Designing a minibinder for ribosomal protein S18-alanine N-acetyltransferase

A tryptophan on a β-strand is the landmark of this site on ribosomal protein S18-alanine N-acetyltransferase from Actinomycetota. Every structure and binding effect described here is inferred by computation, not measured.

Target sequence: MRRRHLRQVLRIDHAVYPRPWSLGLYLGELATIEGRSYLVARRGTQVVGYAGLMVIAGDAHVTTVAVAPSHQHQGIGTRLLLVLVRDAVALGAERITLEVRASNREAQSLYGRFGFAPAGIRKGYYVDNREDAVIMWAIDVTGEEHAARLAGIEASLPRPSVLQGVRSA

Starting minibinder: MKKEYIEIYKKFREEYADELAELAKKDIKKFFEKRDELYKKFMDASKGSPIMIKIFIMFFNYVALKLKEN

Modelled complex:
């Protein structure tokens, strides 16, 4: 099975993807869409991270997870993702998908802790350097095993006396 | 989410995902031909809505999942 998955992953070739949306147009459409979650992480008044997703017909797509370079490696990305995944389940997601740079082993490892597994590769997906994207899925996210996984991750986080999450919009 | 975007996604997932996963295994050239056909259908049905690009990405992420399961 694992070798079969690797060969099948290589068959999902990069299509010429449509041009990325403009930021303004993308934000305008998101503002009118139910079934989305957008989070910011703050330190005082400073935004130090953000994350977003949308849910359609039981499938969620993580659209962004970003932490300011000066605040990385402090569990902010993990806490943002924890809240985001719980929001996805509350919004009716049964499966969650994302893309991640093939070179970003740290993010892939983090997503693996949350139950994401590789499902495919999009060749040349990232325009800036033509880097491949790894497609990842977390399935059965409404189940007890997944809930226990999230609880274990939450228990492993340091106490967040220096971090403040923002309430979901 | 507009109901029609949800229904387009559900219909494509139900009607085309298994066919595409099979084509990806058996005939990669026909897979890309069908993908291009379905891209046009997505854009026509969405009336060019920019969110439909994201939905198209999600649909082919789902196809990748079906391919992995086989």
């Amino acid at each position: 099975m694992r070798r079969r998955h690797l060969r099948q992953v290589l068959r999902i070739d990069h299509a010429v993807y449509p041009r990325p949306w403009s930021l303004g147009l993308y934000l305008g459409e998101l503002a009118t869409i139910e079934g989305r979650s957008y989070l910011v992480a703050r330190r005082g008044t400073q935004v130090v991270g953000y994350a977003g997703l949308m849910v359609i017909a039981g499938d969620a797509h993580v659209t962004t997870v970003a932490v300011a370079p000066s605040h990385q490696h402090q569990g902010i990305g993990t806490r943002l993702l924890l809240v985001l995944v719980r929001d996805a389940v509350a919004l009716g997601a049964e499966r969650i998908t994302l893309e991640v740079r093939a070179s970003n082993r740290e993010a892939q490892s983090l997503y693996g802790r949350f139950g994401f597994a590789p499902a495919g590769i999009r060749k040349g997906y990232y325009v800036d350097n033509r880097e491949d994207a790894v497609i990842m899925w977390a399935i059965d996210v409404t189940g007890e095993e997944h809930a226990a996984r999230l609880a274990g991750i939450e228990a492993s986080l340091p106490r967040p006396s220096v971090l403040q999450g923002v309430r979901s919009a | 989410m507009k109901k029609e975007y949800i229904e387009i996604y559900k219909k494509f997932r139900e009607e085309y995902a298994d066919e595409l996963a099979e084509l990806a295994k058996k005939d990669i050239k026909k897979f890309f031909e069908k993908r291009d056909e379905l891209y046009k259908k997505f854009m026509d049905a969405s009336k060019g809505s920019p969110i439909m690009i994201k939905i198209f990405i999600m649909f082919f992420n789902y196809v990748a999942l079906k391919l992995k399961e086989n």

The binder's third helix runs across that tryptophan, W137, and neighboring strands, while its first helix meets target I56, A57 and D59. Each candidate makes swaps in the best binder so far, called the reference, and is compared with it. Swaps carry forward only where stated.

1. What does A24→S/M58→E/F60→L do? Result: Predicted binding is greatly reduced, and no reliable complex emerges. Binder M58 lies against target M54, I56, D59, A60 and H61, so glutamate may bury a charge beside an acid, though the other swaps could contribute.

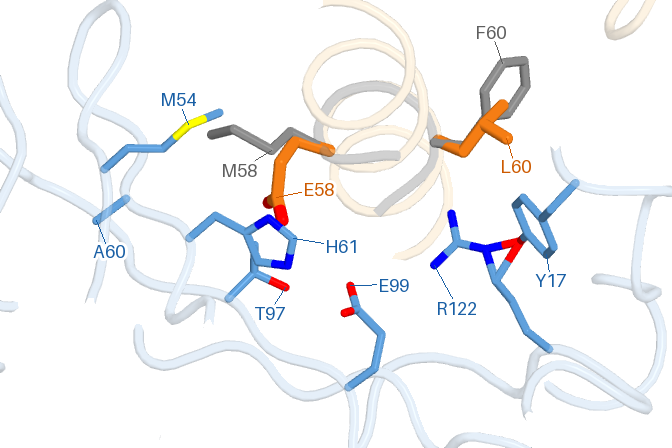
M58→E/F60→L overlaid on the reference near target M54, H61 and R122, with old side chains gray, new ones orange and target residues blue. The close-ups each come from a single predicted structure, whose polar contacts are dashed; only those that persist from model to model count as bonds in the text.

2. How does F32→W/P50→S/I57→P fare? Result: Predicted binding is essentially unchanged. In helix 3, serine gives up P50's contact with target L25, while P57 gains a backbone hydrogen bond to target R122. Binder position 32 stays off the interface.

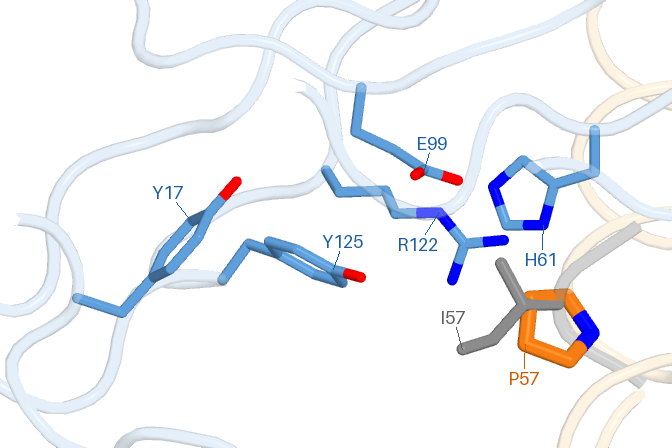
I57→P beside target H61, E99 and R122.

3. What follows from I51→M/Y62→I/L65→Q? Result: It ranks far worse. Binder position 51 trades target I33 for R36. Positions 62 and 65 still touch target W137, but glutamine loses I139, perhaps because a polar group suits that nonpolar patch poorly.

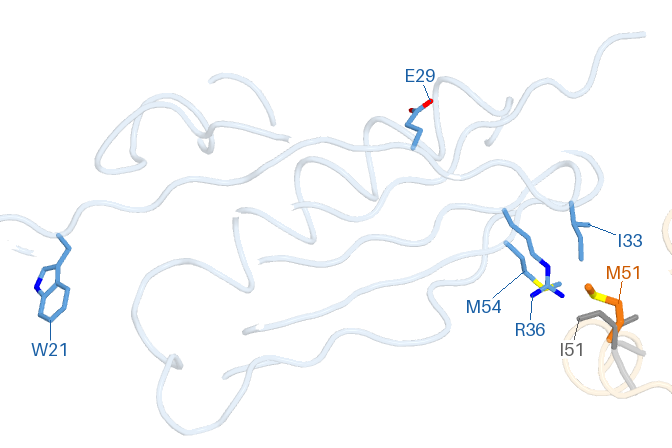
I51→M among target I33, R36 and M54.

4. How does K26→Y/I28→Y/L65→V compare? Result: It scores far below the reference. Neither new tyrosine engages the target. The shorter valine misses target I139, and binder Y62 loses target W137, suggesting that leucine's reach matters.

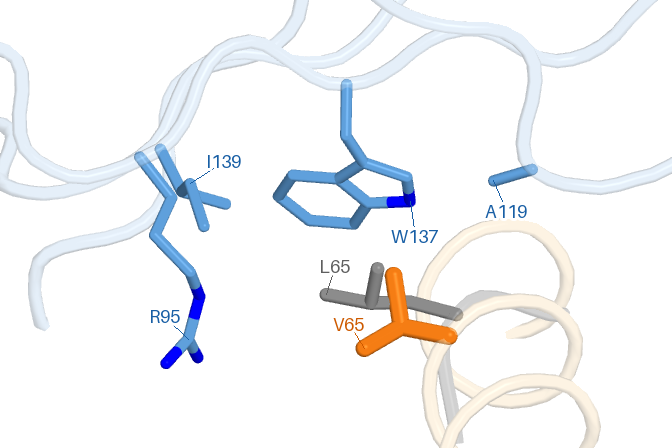
L65→V near target W137 and I139.

5. What is the effect of F32→Y/R35→P/Y62→F? Result: It is computed to be unfavorable. Helix 2 gains contacts along target G120 to K123, and phenylalanine keeps target W137, but binder N61 loses its hydrogen bond to target R122. Proline may distort helix 2.

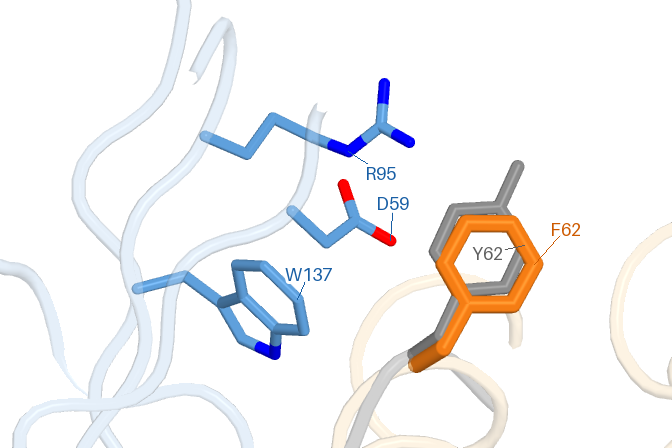
Y62→F beside target R95 and W137.

6. Where does M1→Y/I53→M/N70→W rank? Result: It ranks worse. At the binder's N-terminus, tyrosine keeps target I33 but loses I56 and the backbone hydrogen bond with E34. This may explain the drop, since the other two positions lie off the interface.

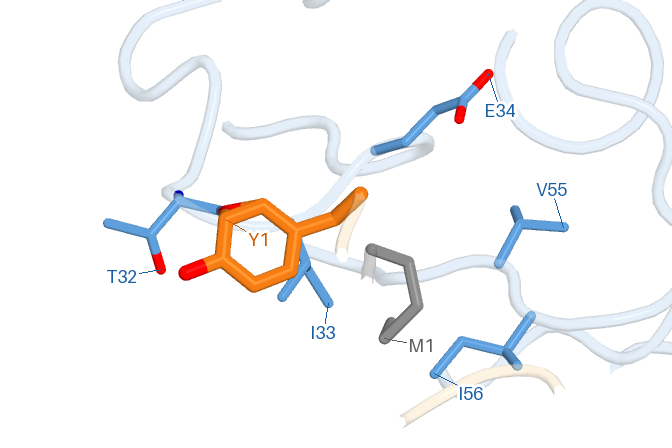
M1→Y near target I33, E34 and I56.

7. What happens with K54→R/I57→T/M58→I? Result: Predicted binding is improved, and this becomes the reference. In helix 3, position 54 moves from target W21 to M54 and T63, despite nearing the positive R36. Binder T57 adds a backbone hydrogen bond to target R122, while I58 retains only target H61. No swap can be credited alone.

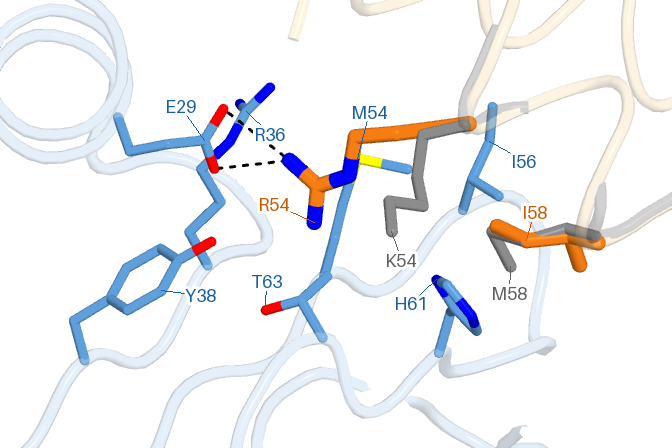
M58→I/K54→R near target R36, M54, H61 and T63.

8. Does I6→V/P50→E/F60→Y alter the prediction? Result: It ranks about level. Valine rests against target I56, glutamate grazes L25, and tyrosine lies on R122 and I135. Binder T57 and N61 lose their hydrogen bonds to R122, possibly offsetting these gains.

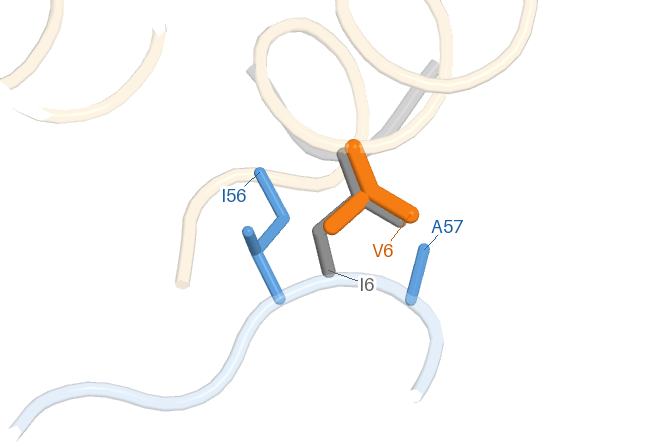
I6→V beside target I56 and A57.

9. What about R54→K/N61→Q/K68→E? Result: It is expected to hurt considerably. Lysine loses target T63, and glutamate loses the hydrogen bond to target P118's backbone. Glutamine keeps hydrogen bonds to target T97 and W137 but not E99 or R122, so its extra length may misplace the amide.

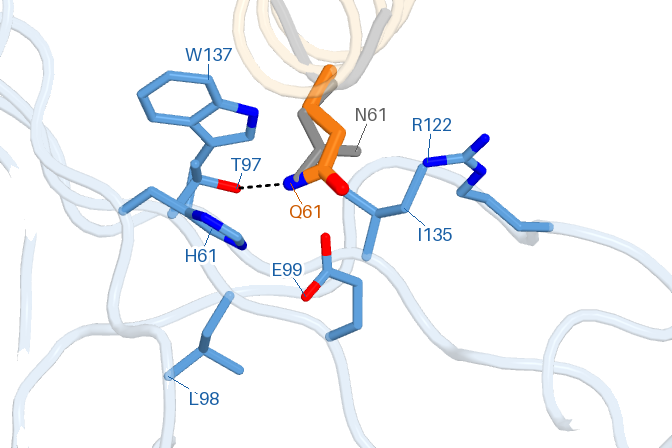
N61→Q among target T97, E99, R122 and W137.

10. How does D44→E/S46→G/F60→Y perform? Result: It scores above the reference and replaces it. Where phenylalanine only brushes target R122, tyrosine settles against R122 and I135, although binder T57 and N61 lose their R122 hydrogen bonds. Candidate 8 makes the same trade without benefit, so the helix 2 swaps may matter despite lacking target contacts.

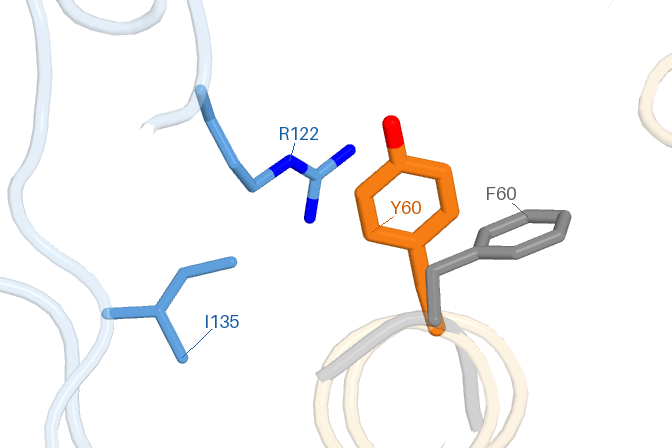
F60→Y beside target R122 and I135.

11. What comes of Y9→E/R13→I/N61→H? Result: It ranks far worse, with no dependable placement on the target. The swaps remove binder Y9's hydrogen bond and R13's salt bridge to target D59, which glutamate may repel. Histidine may also fit poorly by target T97 and E99.

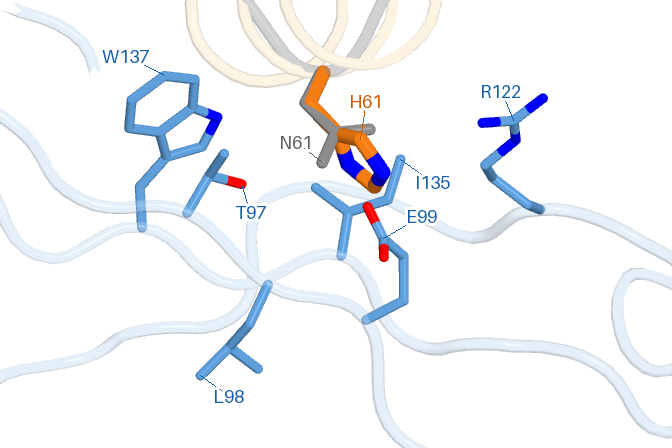
N61→H overlaid on the reference near target T97, E99 and W137.

12. Does M1→Y/T57→L/Y62→W help or hurt? Result: It is expected to hurt greatly. Tyrosine hydrogen-bonds to target V55 instead of E34, leucine makes only glancing contacts, and tryptophan adds target R95. Binder Y60 loses target I135 and binder L65 loses I139, so the added bulk may displace helix 3.

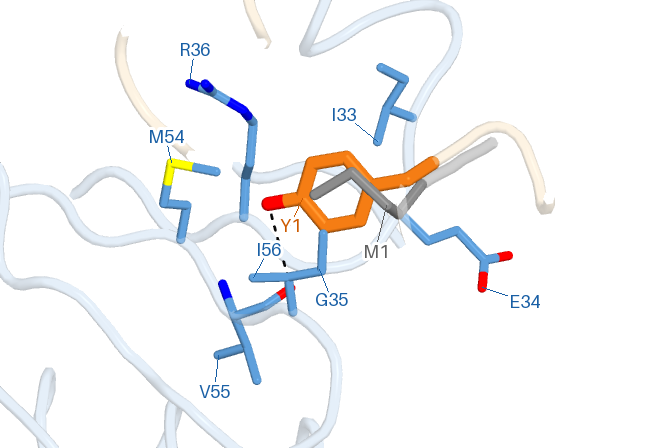
M1→Y near target E34, V55 and I56.

13. How does M1→W/R54→N/N61→S score? Result: It falls far below the reference. Tryptophan trades target E34 for V55, and asparagine loses target T63. Serine gains a hydrogen bond to target R122 but loses T97 and I135, perhaps being too small. Binder I6, I51 and Y60 also shed contacts.

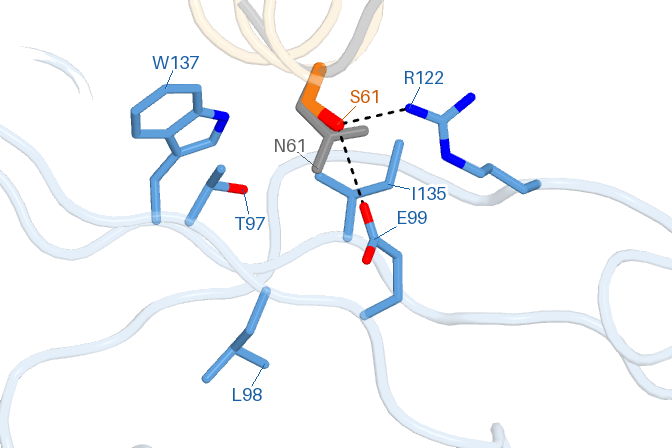
N61→S among target T97, E99, R122 and I135.

14. What does I58→S/N61→M/A64→F bring? Result: Predicted binding is sharply reduced, and the binder's position is uncertain. Methionine cannot reproduce N61's hydrogen bonds to target T97 and E99, serine offers target H61 less surface, and phenylalanine may crowd target A119 and I135.

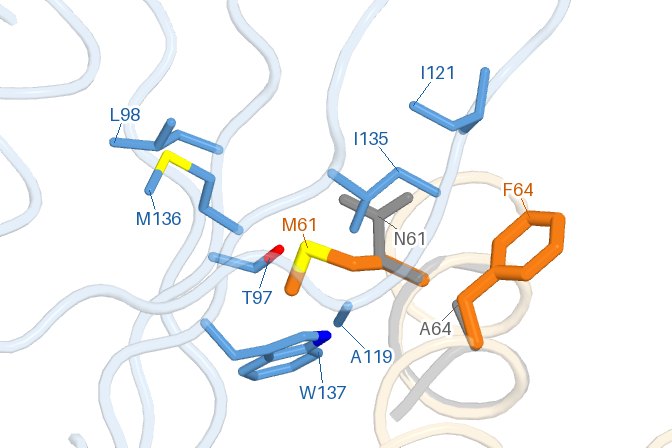
N61→M/A64→F overlaid on the reference near target T97, A119 and I135.

15. Where does R54→D/I58→T/N61→L stand? Result: It ranks worse. Aspartate forms a salt bridge with target R36 but approaches the acidic E29, and threonine hydrogen-bonds to target H61. Leucine fills asparagine's place without its hydrogen bonds to target T97 and E99, a plausible cost.

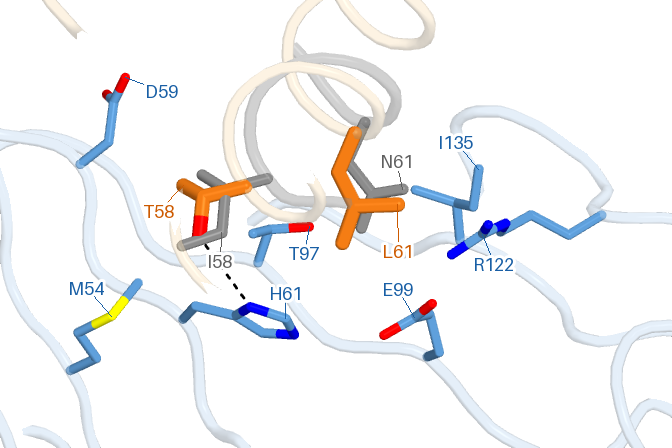
N61→L/I58→T near target H61, T97 and E99.

16. How is I6→V/I51→E/I58→T rated? Result: Predicted binding is about the same. Valine keeps target I56, glutamate exchanges target M54 for a salt bridge with R36, and threonine hydrogen-bonds to target H61. Polar side chains seem tolerable here when they find partners.

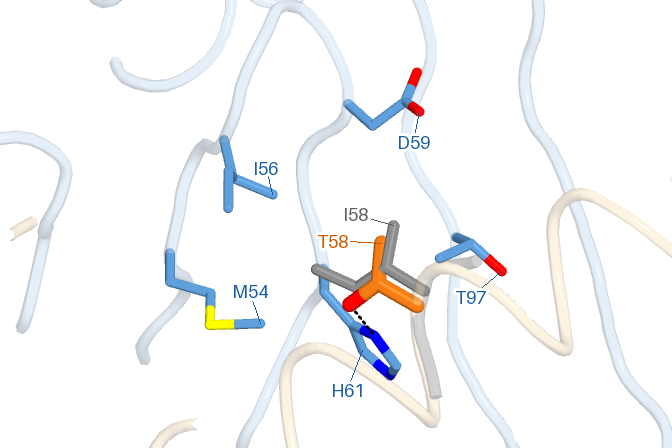
I58→T beside target M54 and H61.

17. What changes with Y9→Q/R13→K/I55→V? Result: It is computed to be strongly unfavorable, and no trustworthy arrangement is found. Glutamine lacks the ring that covers target I56 and A57, lysine may not reproduce arginine's bonds to target A57 and D59, and valine has less reach toward I56. Their shares cannot be separated.

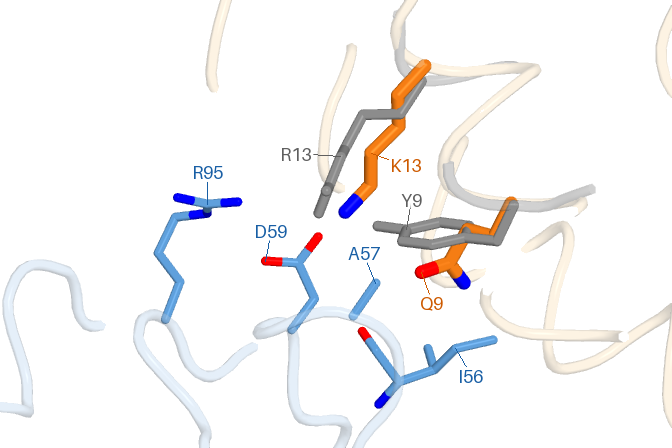
Y9→Q/R13→K overlaid on the reference near target I56, A57 and D59.

18. How does M43→P/R54→D/N61→L turn out? Result: It ranks far worse. As in candidate 15, aspartate sits by target R36 and E29, and leucine forfeits the hydrogen bonds to target T97 and E99. Proline makes no target contact but may deepen the loss by disturbing helix 2.

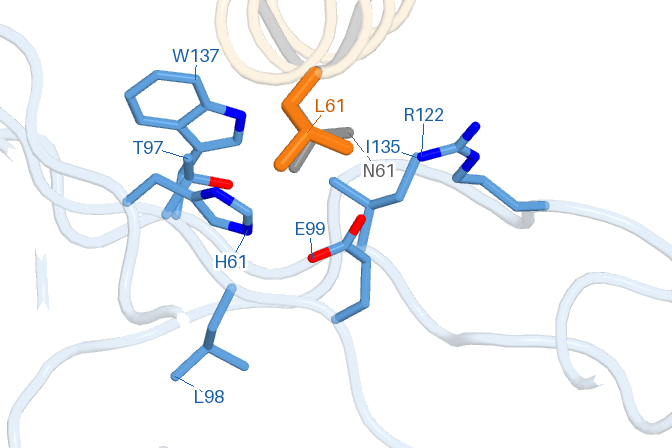
N61→L among target T97, E99 and W137.

The best design overall is candidate 10, which ranks above the start and has a confidently modelled interface. It carries D44→E/S46→G/K54→R/I57→T/M58→I/F60→Y.

Final sequence: MKKEYIEIYKKFREEYADELAELAKKDIKKFFEKRDELYKKFMEAGKGSPIMIRIFTIFYNYVALKLKEN

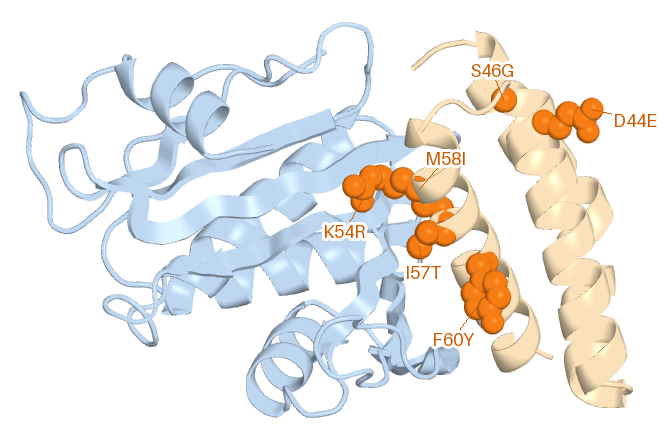
The final complex, with the target pale blue, the binder pale orange and side chains that differ from the start as orange spheres.

The predictions favor a binder that combines nonpolar cover with well-placed polar groups, though grouped swaps leave each position's role an inference. In helix 3, they favor asparagine at 61, hydrogen-bonded to target T97, E99 and W137; every candidate replacing it ranks worse. Around it, they favor tyrosine at 60 against target R122 and I135, tyrosine at 62 on W137, and leucine at 65 spanning W137 and I139. Arginine at 54 meets target M54 and T63, and a compact β-branched residue at 58 suits target H61.

At the binder's other end, the predictions favor Y9 and R13 holding target A57 and D59, with methionine at 1 and aliphatic residues at 6 and 55 covering target I56. They disfavor candidates that put acids near target D59, aromatics at binder position 1, shorter or polar side chains at 65, or proline in helix 2.